Target, the nitrogen fixation protein NifW from Alteromonadales: MSGLTIEQQLAEMKSVEELMLFFDISCESDFIKQHGSALIKRFSGNILIKKPIDWFDYRRCLKNAYCRIQRSLLPAGQRSACRGCTSCERR

Starting binder, an antibody Fv: VH: EVQLQESGAELVRPGTSVKMSCKAAGYFFGFNFLGWVKQRPGHGLEWIGDIHVVLGVTNYNEKFKGKATLTADTSSSTAYMQLSSLTSEDSALYYCARGSTSKTAIFWYWGQGTLVTVSA VL: DIVMTQSPASLSASVGETVTITCRASENIGSALTWYQQKQGKSPQLLVYNAATLFEGVPSRFSGSGSGTQFSLKINSLQPEDFGSYYCQHSSKLPLTFGTGTKLEIK

Here is the predicted structure of the unmutated complex.
Amino acid sequence: MSGLTIEQQLAEMKSVEELMLFFDISCESDFIKQHGSALIKRFSGNILIKKPIDWFDYRRCLKNAYCRIQRSLLPAGQRSACRGCTSCERR
Amino acid sequence: EVQLQESGAELVRPGTSVKMSCKAAGYFFGFNFLGWVKQRPGHGLEWIGDIHVVLGVTNYNEKFKGKATLTADTSSSTAYMQLSSLTSEDSALYYCARGSTSKTAIFWYWGQGTLVTVSA
Amino acid sequence: DIVMTQSPASLSASVGETVTITCRASENIGSALTWYQQKQGKSPQLLVYNAATLFEGVPSRFSGSGSGTQFSLKINSLQPEDFGSYYCQHSSKLPLTFGTGTKLEIK
């Protein structure tokens, strides 16, 4: 680890793109442009509820927010076929 | 480098209001609480309250309810504190400080302070 | 409200000395105790959180200890840059409150 706490590392983020890269979550730039605000709002809500303490806990909060938004963008008949959305719940 | 840039000093009259700002630089203003702290000589440091900069959730010290109003504008990376019905007791240095993502608790980084002087 | 009392209110020490500043809480706060340093004319800076965890970049000559109601900040081998005021703060419940402060002067 870099010797920085997770809170310090989050404080140094300059963009939603950098945040997604830090947590190793692949994301298209068009998604961030269109849904970045909603993503950050869900992430923030997940943090208040889950009280994450390490990189994995924070990643789970962000991944779940991301997958939630992706599922809401799919037609109802295709939601179960979204492997990225399915795998979010596993890690 | 994380920086919180506070607005400039204010010289104001009793009974008026003042609104100061705290702008984030060097970090993404998006998922933390931001706290406000009052410092006067002889009175130490007093926590005024905090606000979650995205969700708008606020916590106020009961002493400052009705005196201070906290807001945030995520699009401009700026938080605001308004003080109303100013008296000489409001003359102080006011800091904003970055709290944690789930609660304030620890003030990780501080602004340089906004000096407010209330004078007849 | 939890009252945080620091002692001493001020102290003078020479470079190279070891000093200890104490902070007492009016009720049990567990380890929810933070120390800040404020140099003359500057904003506070975080030193120690969770009673004993050093913030990144803080020199190892600083150490925090304690739990419950009694806490200490120890500075080994004082340096000229350690001059300033020191404040403790609790976060066990709202409102957050700060200690009365300790002014450290270098002889």
């Amino acid at each position: 680890m870099s010797g920085l706490t997770i809170e310090q590392q989050l404080a140094e983020m300059k963009s939603v793109e950098e945040l997604m890269l830090f947590f190793d979550i692949s994301c298209e730039s068009d998604f961030i442009k269109q849904h970045g605000s909603a993503l950050i709002k869900r992430f923030s809500g997940n943090i208040l509820i889950k009280k994450p303490i390490d990189w994995f806990d924070y990643r789970r909060c962000l991944k779940n927010a991301y997958c939630r938004i992706q599922r809401s963008l799919l037609p109802a008949g295709q939601r179960s076929a979204c492997r990225g959305c399915t795998s979010c719940e596993r890690r | 480098e994380v920086q919180l840039q506070e607005s400039g000093a204010e010289l104001v009259r009793p009974g008026t209001s003042v609104k100061m700002s705290c702008k984030a630089a060097g970090y993404f203003f998006g998922f933390n609480f931001l706290g406000w702290v009052k410092q006067r000589p002889g009175h130490g440091l007093e926590w005024i309250g905090d606000i979650h900069v995205v969700l708008g959730v606020t916590n106020y010290n009961e002493k400052f309810k009705g005196k201070a109003t906290l807001t945030a504008d995520t699009s401009s990376s700026t938080a605001y504190m308004q003080l109303s019905s100013l008296t000489s007791e409001d003359s102080a240095l006011y800091y904003c400080a970055r709290g944690s993502t789930s609660k304030t608790a620890i003030f990780w980084y501080w602004g340089q302070g906004t000096l407010v002087t209330v004078s007849a | 409200d939890i009252v945080m009392t620091q002692s001493p209110a001020s102290l003078s020490a020479s470079v190279g000395e070891t000093v200890t500043i104490t902070c007492r809480a009016s009720e049990n706060i567990g380890s929810a105790l933070t120390w800040y340093q404020q140099k003359q004319g500057k904003s506070p800076q975080l030193l120690v959180y969770n009673a004993a965890t050093l913030f990144e970049g803080v020199p190892s000559r600083f150490s925090g200890s304690g739990s419950g109601t009694q806490f200490s900040l120890k500075i080994n081998s004082l340096q000229p840059e350690d001059f300033g005021s020191y404040y403790c703060q609790h976060s066990s419940k709202l409102p957050l409150t700060f200690g009365t402060g300790t002014k450290l002067e270098i002889k």

The site is mostly helical. It combines hydrophobic residues (L10, A11, L19, I40, F43, I47, L48) with polar ones (E7, Q8, K41, S44) and a loop at M13, K14 and S15.

Binder residues carry HC or LC for heavy or light chain, and unprefixed residues belong to the target. Numbering is sequential along each chain. However plausible, all structures and binding effects here are computed, not measured. Each candidate is built on and compared with the template, the best design so far.

## Candidate 1

Q: Does HC V54A/S100G/W108Y leave binding unchanged?

A: No, predicted binding goes down. HC A54 only grazes K41, which valine packs against, and the ring at HC 108 shifts from E7 to Q8. Reduced packing may be the cost.

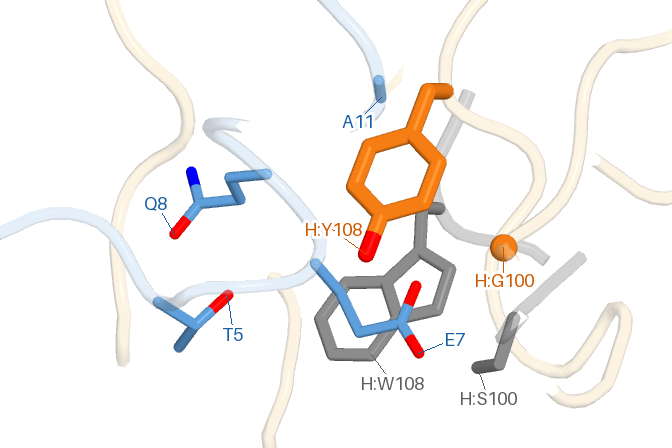
HC W108Y/S100G near E7, Q8 and A11, with old side chains gray, new ones orange and target residues blue. Dashes in these pictures mark polar contacts in a single prediction; only those that persist from model to model count as bonds in the text.

## Candidate 2

Q: True or false: relative to the template, HC F28I/V54A/T101V would favor binding.

A: True, as modelled. Where phenylalanine merely brushes A11, HC I28 packs against M13, S15, L19 and I40 and makes a backbone hydrogen bond with M13. HC V101 gives up threonine's hydrogen bonds to E7 and Y58 and rests against L10 and Y58. Better hydrophobic fit plausibly outweighs those bonds. This becomes the template.

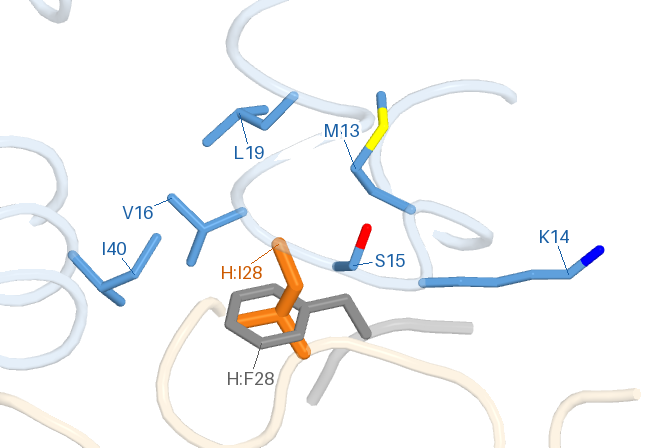
HC F28I beside M13, S15, L19 and I40.

## Candidate 3

Q: Tell me whether HC F33V/I106R with LC T53L/F55Y affects binding.

A: It seems to: predicted binding weakens sharply. HC V33 no longer reaches L48, and LC N50 loses its hydrogen bond to E7, though LC Y55 still meets Q8. Uncovering hydrophobic L48 may contribute.

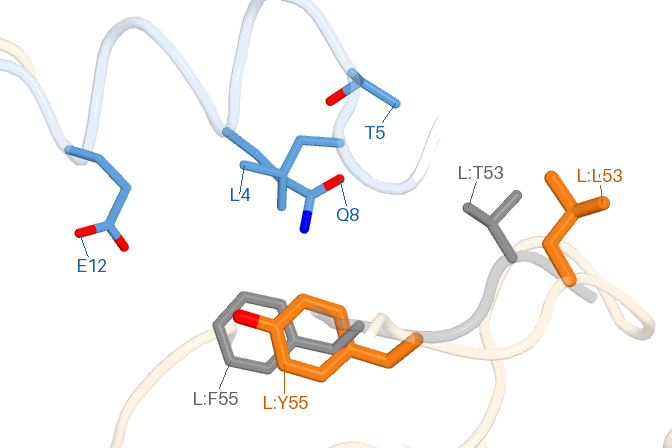
LC F55Y/T53L near T5 and Q8.

## Candidate 4

Q: Up, down, or flat: binding after HC T104S/W108D with LC L94R?

A: Far down, in the prediction. HC D108 loses tryptophan's packing against E7, Q8 and A11, while the other two positions lack stable contacts before and after. HC I28 also leaves L19, and HC F31 leaves I47, so the cost cannot be assigned to one contact.

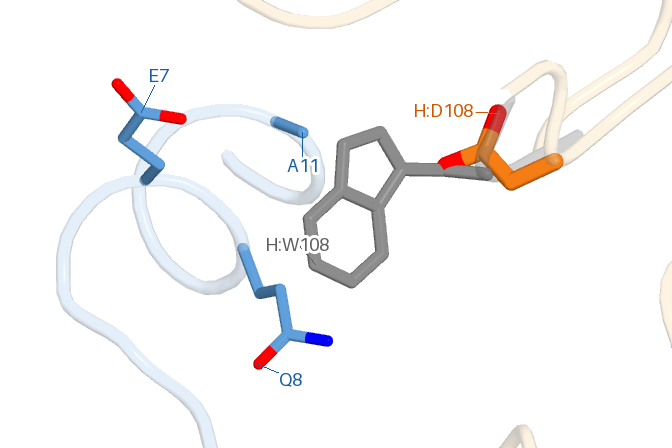
HC W108D near E7, Q8 and A11.

## Candidate 5

Q: Good or bad for binding: HC G26E/A54P/I106Q with LC Y49R?

A: Predicted to be very bad. LC R49 loses tyrosine's hydrogen bond and packing with T5. HC P54 gains contact with K41 and S44, but neighboring HC L55 leaves S44, perhaps because proline constrains the loop.

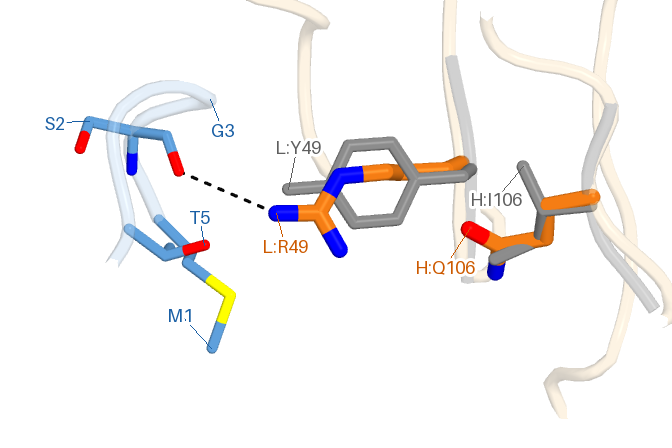
LC Y49R and HC I106Q near G3 and T5, with the old binder overlaid on the new pose.

## Candidate 6

Q: Does HC F31L/N32H/F33W help or hurt?

A: It helps predicted binding. HC L31 retains F43 but gives up L10, L19 and I47, HC H32 brushes L10 and A11, and HC W33 still covers L48. The HC G30 backbone gains a hydrogen bond to S44 and HC V101 reaches I47, suggesting that the loops settle better. This becomes the template.

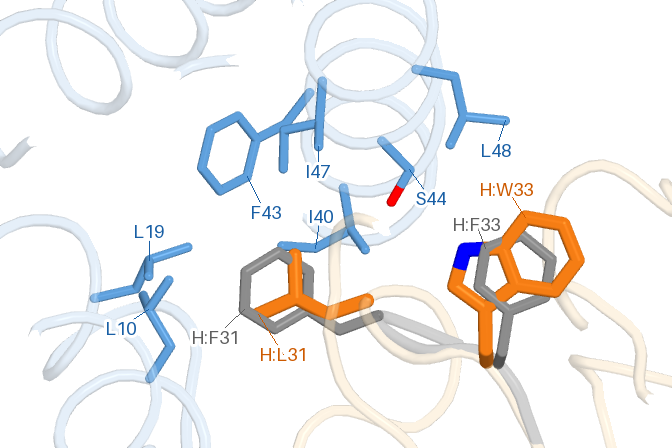
HC F31L/F33W beside F43, I47 and L48.

## Candidate 7

Q: Does HC L55G/W108Y with LC Y49H/N50R leave binding unchanged?

A: No, computed binding falls steeply. Glycine removes the HC L55 side chain that lies across K41, S44, G45 and L48. HC Y108 only skims Q8, and the LC mutations lose hydrogen bonds to T5 and E7. These losses probably add up.

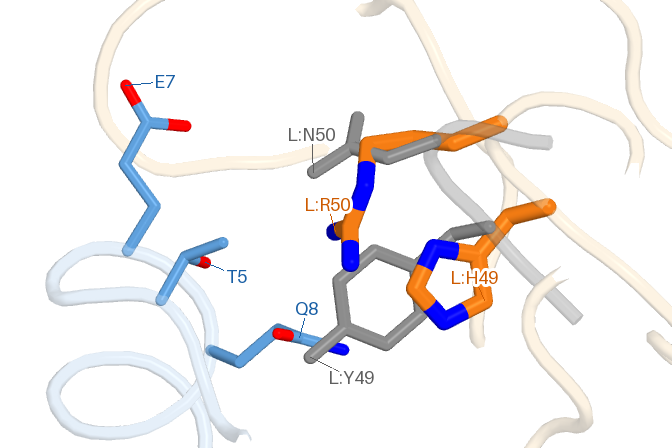
LC Y49H/N50R near T5, E7 and Q8.

## Candidate 8

Q: True or false: HC L31W/S102Y with LC N50Y would favor binding.

A: False; it is predicted to disfavor binding strongly. All three rings add packing: HC W31 across the hydrophobic patch, HC Y102 against I47 and K51, and LC Y50 against E7. Yet HC G30 loses its bond to S44 and HC V101 leaves L10, so the bulk may displace useful neighbors.

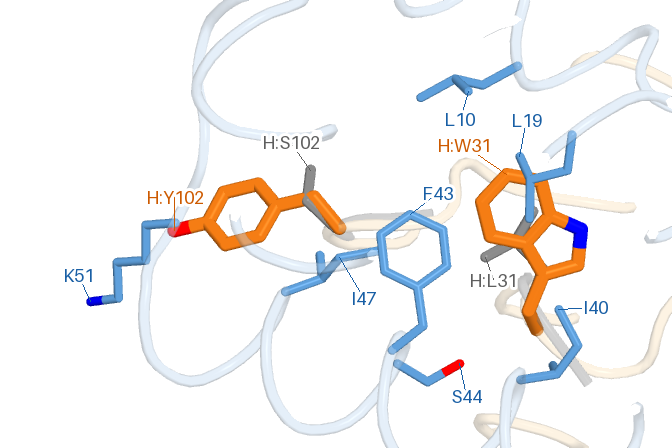
HC L31W/S102Y beside L10, F43, I47 and K51.

## Candidate 9

Q: Tell me whether HC H32L/A54R/V57W with LC T53S affects binding.

A: It seems to: modelled binding weakens greatly. HC L32, HC R54 and HC W57 turn glancing contacts with A11, K41 and L48 into packing, which does not explain the drop. Placing positive arginine beside K41 is one possible cost.

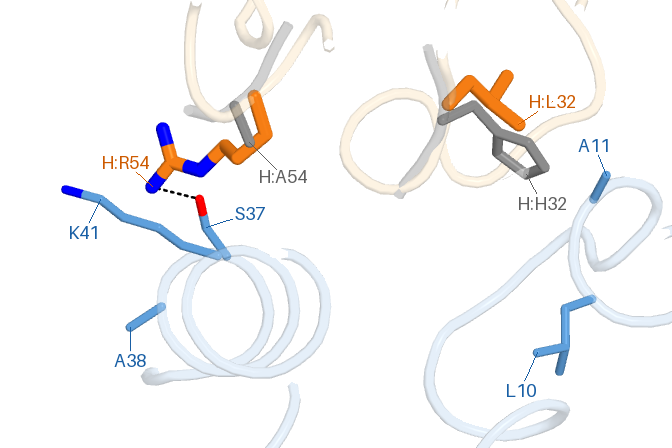
HC A54R/H32L near K41 and A11.

## Candidate 10

Q: Up, down, or flat: binding after HC Y27N/I28G with LC Y49H?

A: Predicted to go far down. HC G28 bonds to the K14 backbone but has no side chain to replace isoleucine against S15, L19 and I40. LC H49 loses hydrogen bonds to T5 and Q8. The missing hydrophobic packing likely matters.

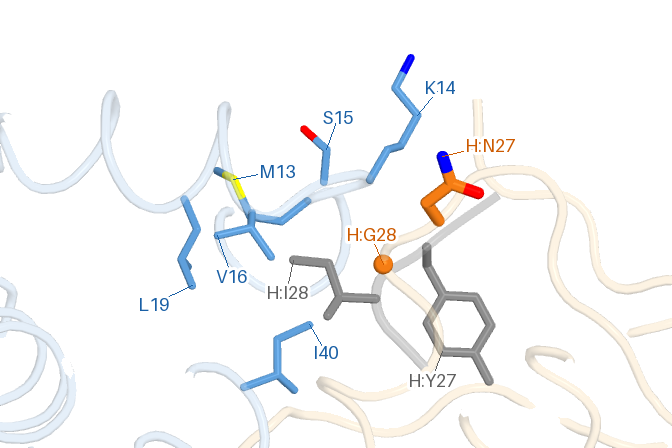
HC I28G/Y27N beside K14, S15, L19 and I40.

## Candidate 11

Q: Good or bad for binding: HC L55F/S102G with LC F55S?

A: Neither, by prediction, so the template stays. HC F55 covers the same residues as leucine, suggesting that either hydrophobic side chain serves. LC S55 loosens its contact with Q8 without an evident net cost.

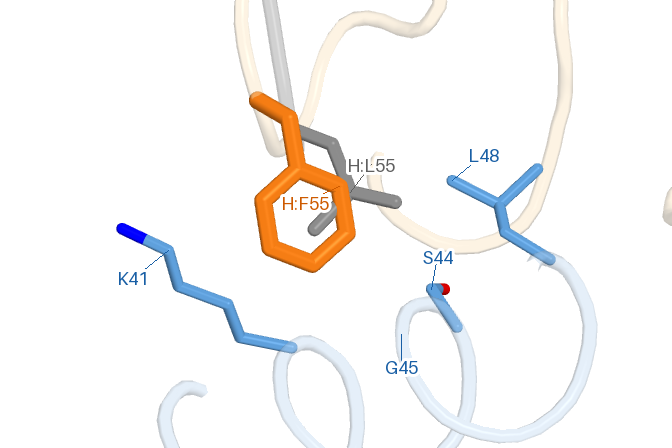
HC L55F beside K41, S44, G45 and L48.

## Candidate 12

Q: Does HC G26S/Y27N with LC L54M help or hurt?

A: Neither; expected binding is about the same, and the template stays. HC N27 gains hydrogen bonds to E17 and the V16 backbone. Meanwhile HC I28 leaves I40 and HC G30 loses its bond to S44, so gains and losses may cancel.

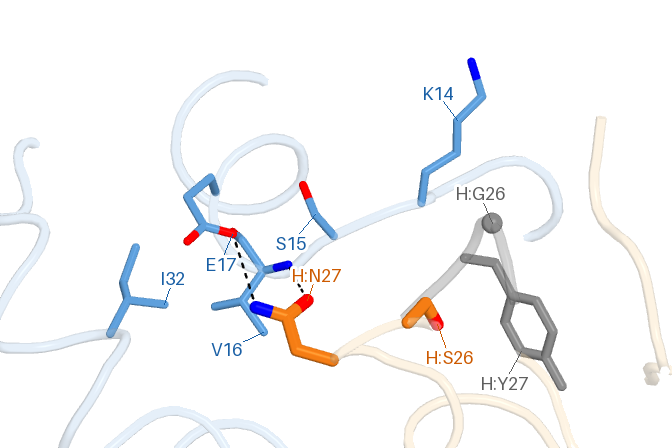
HC Y27N/G26S near K14, V16 and E17, with the old binder overlaid on the new pose.

## Candidate 13

Q: Does HC G26Y/R98Y/V101W with LC E56F leave binding unchanged?

A: No, predicted binding drops sharply. Every new ring touches the target, but HC Y98 lacks arginine's hydrogen bond to the A11 backbone. HC W33 also leaves L48 and LC Y49 leaves T5, as though the added bulk shifts the interface.

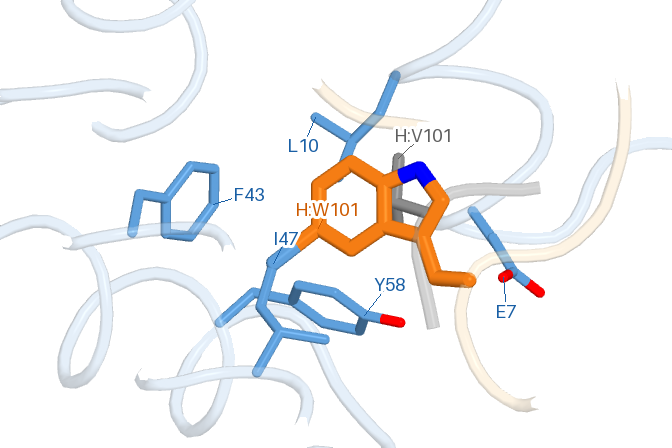
HC V101W beside E7, L10, I47 and Y58.

## Candidate 14

Q: True or false: HC G30E/K103G/W108D with LC A52N would favor binding.

A: True, in the prediction, and this becomes the template. HC E30 loses the backbone bond to S44, HC D108 gives up tryptophan's packing, and the other two make no stable contact. Elsewhere, HC L31 gains I40, HC H32 gains A11 and HC A54 gains K41, though other packing is lost. The contacts offer no clear explanation. HC W108D also appears in the much poorer candidate 4, so its company seems to matter.

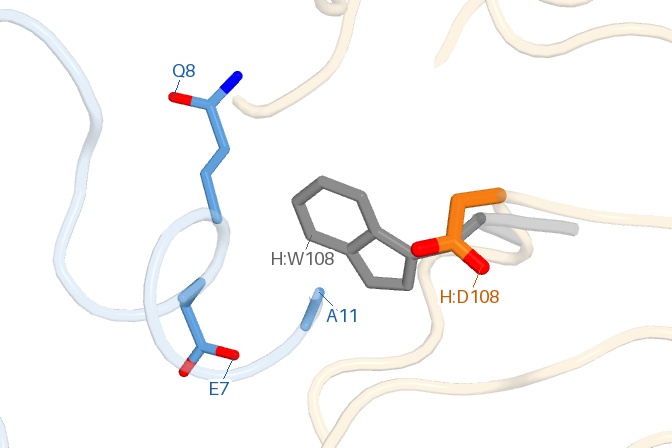
HC W108D near E7, Q8 and A11.

## Candidate 15

Q: Tell me whether HC I28P/D108L with LC Y49L affects binding.

A: It seems to: computed binding weakens greatly. HC P28 loses M13 and LC L49 cannot keep tyrosine's hydrogen bond to Q8, although HC L108 gains packing against A11. Rigid proline may fit the target loop poorly.

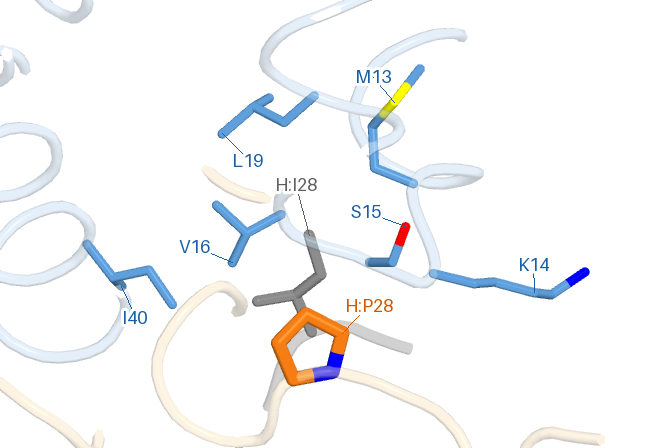
HC I28P beside M13, K14 and S15.

## Candidate 16

Q: Up, down, or flat: binding after HC L31W/H32V with LC E56N?

A: Far down, as modelled. HC W31 adds L10 and I47 to leucine's contacts, the other two keep their partners, and HC L55 leaves K41. As in candidate 8, tryptophan may be too large here, though it is never tested alone.

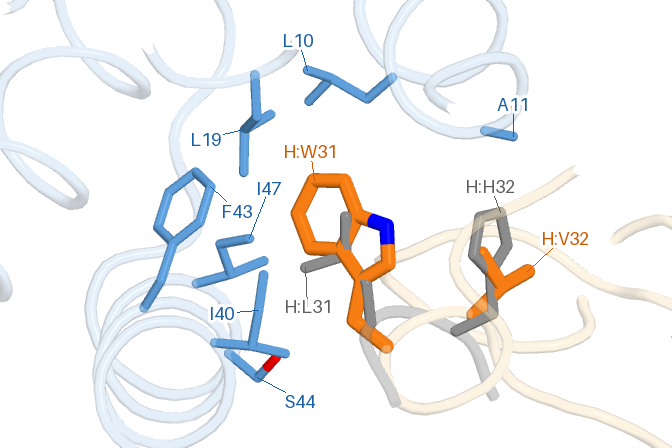
HC L31W/H32V beside L10, A11, F43 and I47.

## Candidate 17

Q: Good or bad for binding: HC G26R/S102D with LC Y49D?

A: Neither; predicted binding holds about level, and the template stays. HC D102 bonds to E7 through its backbone but brings like charges together. LC D49 loses Q8 entirely, which suggests that this contact is dispensable.

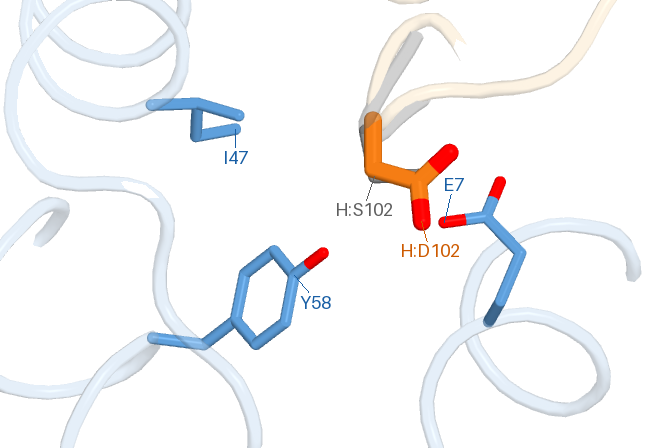
HC S102D near E7, I47 and Y58.

## Candidate 18

Q: Does HC Y27D/H52Y/L55Q help or hurt?

A: It hurts predicted binding badly. HC Y52 bonds to the S44 backbone and reaches L48. HC Q55 adds hydrogen bonds to S44 and the K41 backbone, but both it and HC A54 lose packing against K41. The new bonds may not repay the cost of burying polar glutamine.

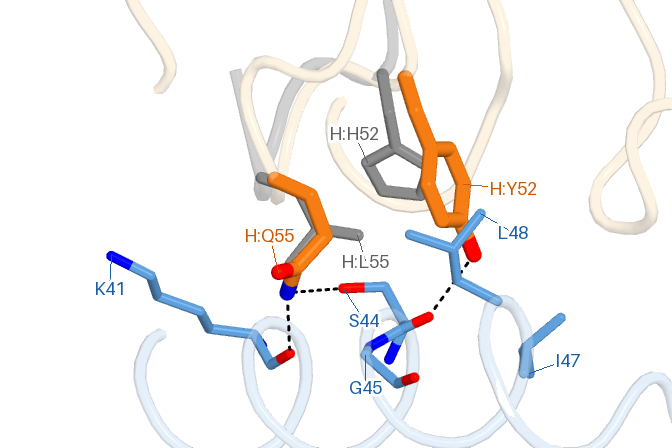
HC L55Q/H52Y beside K41, S44, G45 and L48.

## What the target wants

Candidate 14 is the best overall, with far better predicted binding than the start and a confidently modelled interface. It carries HC F28I/G30E/F31L/N32H/F33W/V54A/T101V/K103G/W108D and LC A52N.

Final sequence: VH: EVQLQESGAELVRPGTSVKMSCKAAGYIFELHWLGWVKQRPGHGLEWIGDIHVALGVTNYNEKFKGKATLTADTSSSTAYMQLSSLTSEDSALYYCARGSVSGTAIFDYWGQGTLVTVSA VL: DIVMTQSPASLSASVGETVTITCRASENIGSALTWYQQKQGKSPQLLVYNANTLFEGVPSRFSGSGSGTQFSLKINSLQPEDFGSYYCQHSSKLPLTFGTGTKLEIK

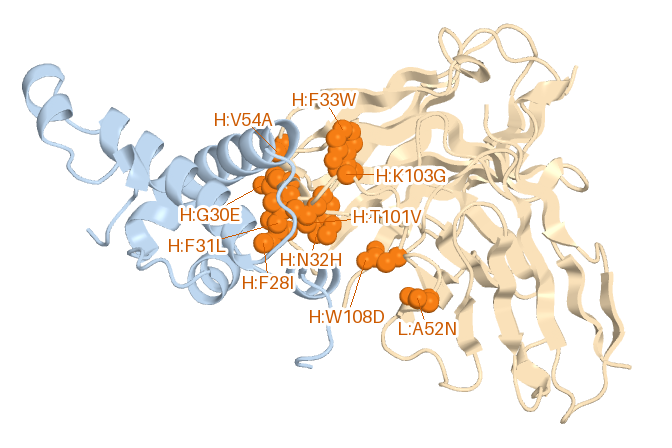
The final complex, with the target pale blue, the binder pale orange and mutated side chains as orange spheres.

The predictions favor moderately sized hydrophobic side chains on the heavy chain: HC I28 against M13 to S15, HC L31 against L19, I40 and F43, HC V101 against L10, and leucine or phenylalanine at HC 55 across K41, S44 and G45. HC H32 and the small HC A54 add packing at A11 and K41.

Around these sit hydrogen bonds from HC H52 to S44, HC R98 to the A11 backbone, HC S102 to E7 and LC Y49 to Q8, of which the last two appear more negotiable.

Because mutations always come in groups, each preference is an inference. The predictions argue against glycine or proline at HC 28, glycine or glutamine at HC 55, and tryptophan at HC 31 or HC 101. On this surface, touching more of the target does not reliably improve predicted binding.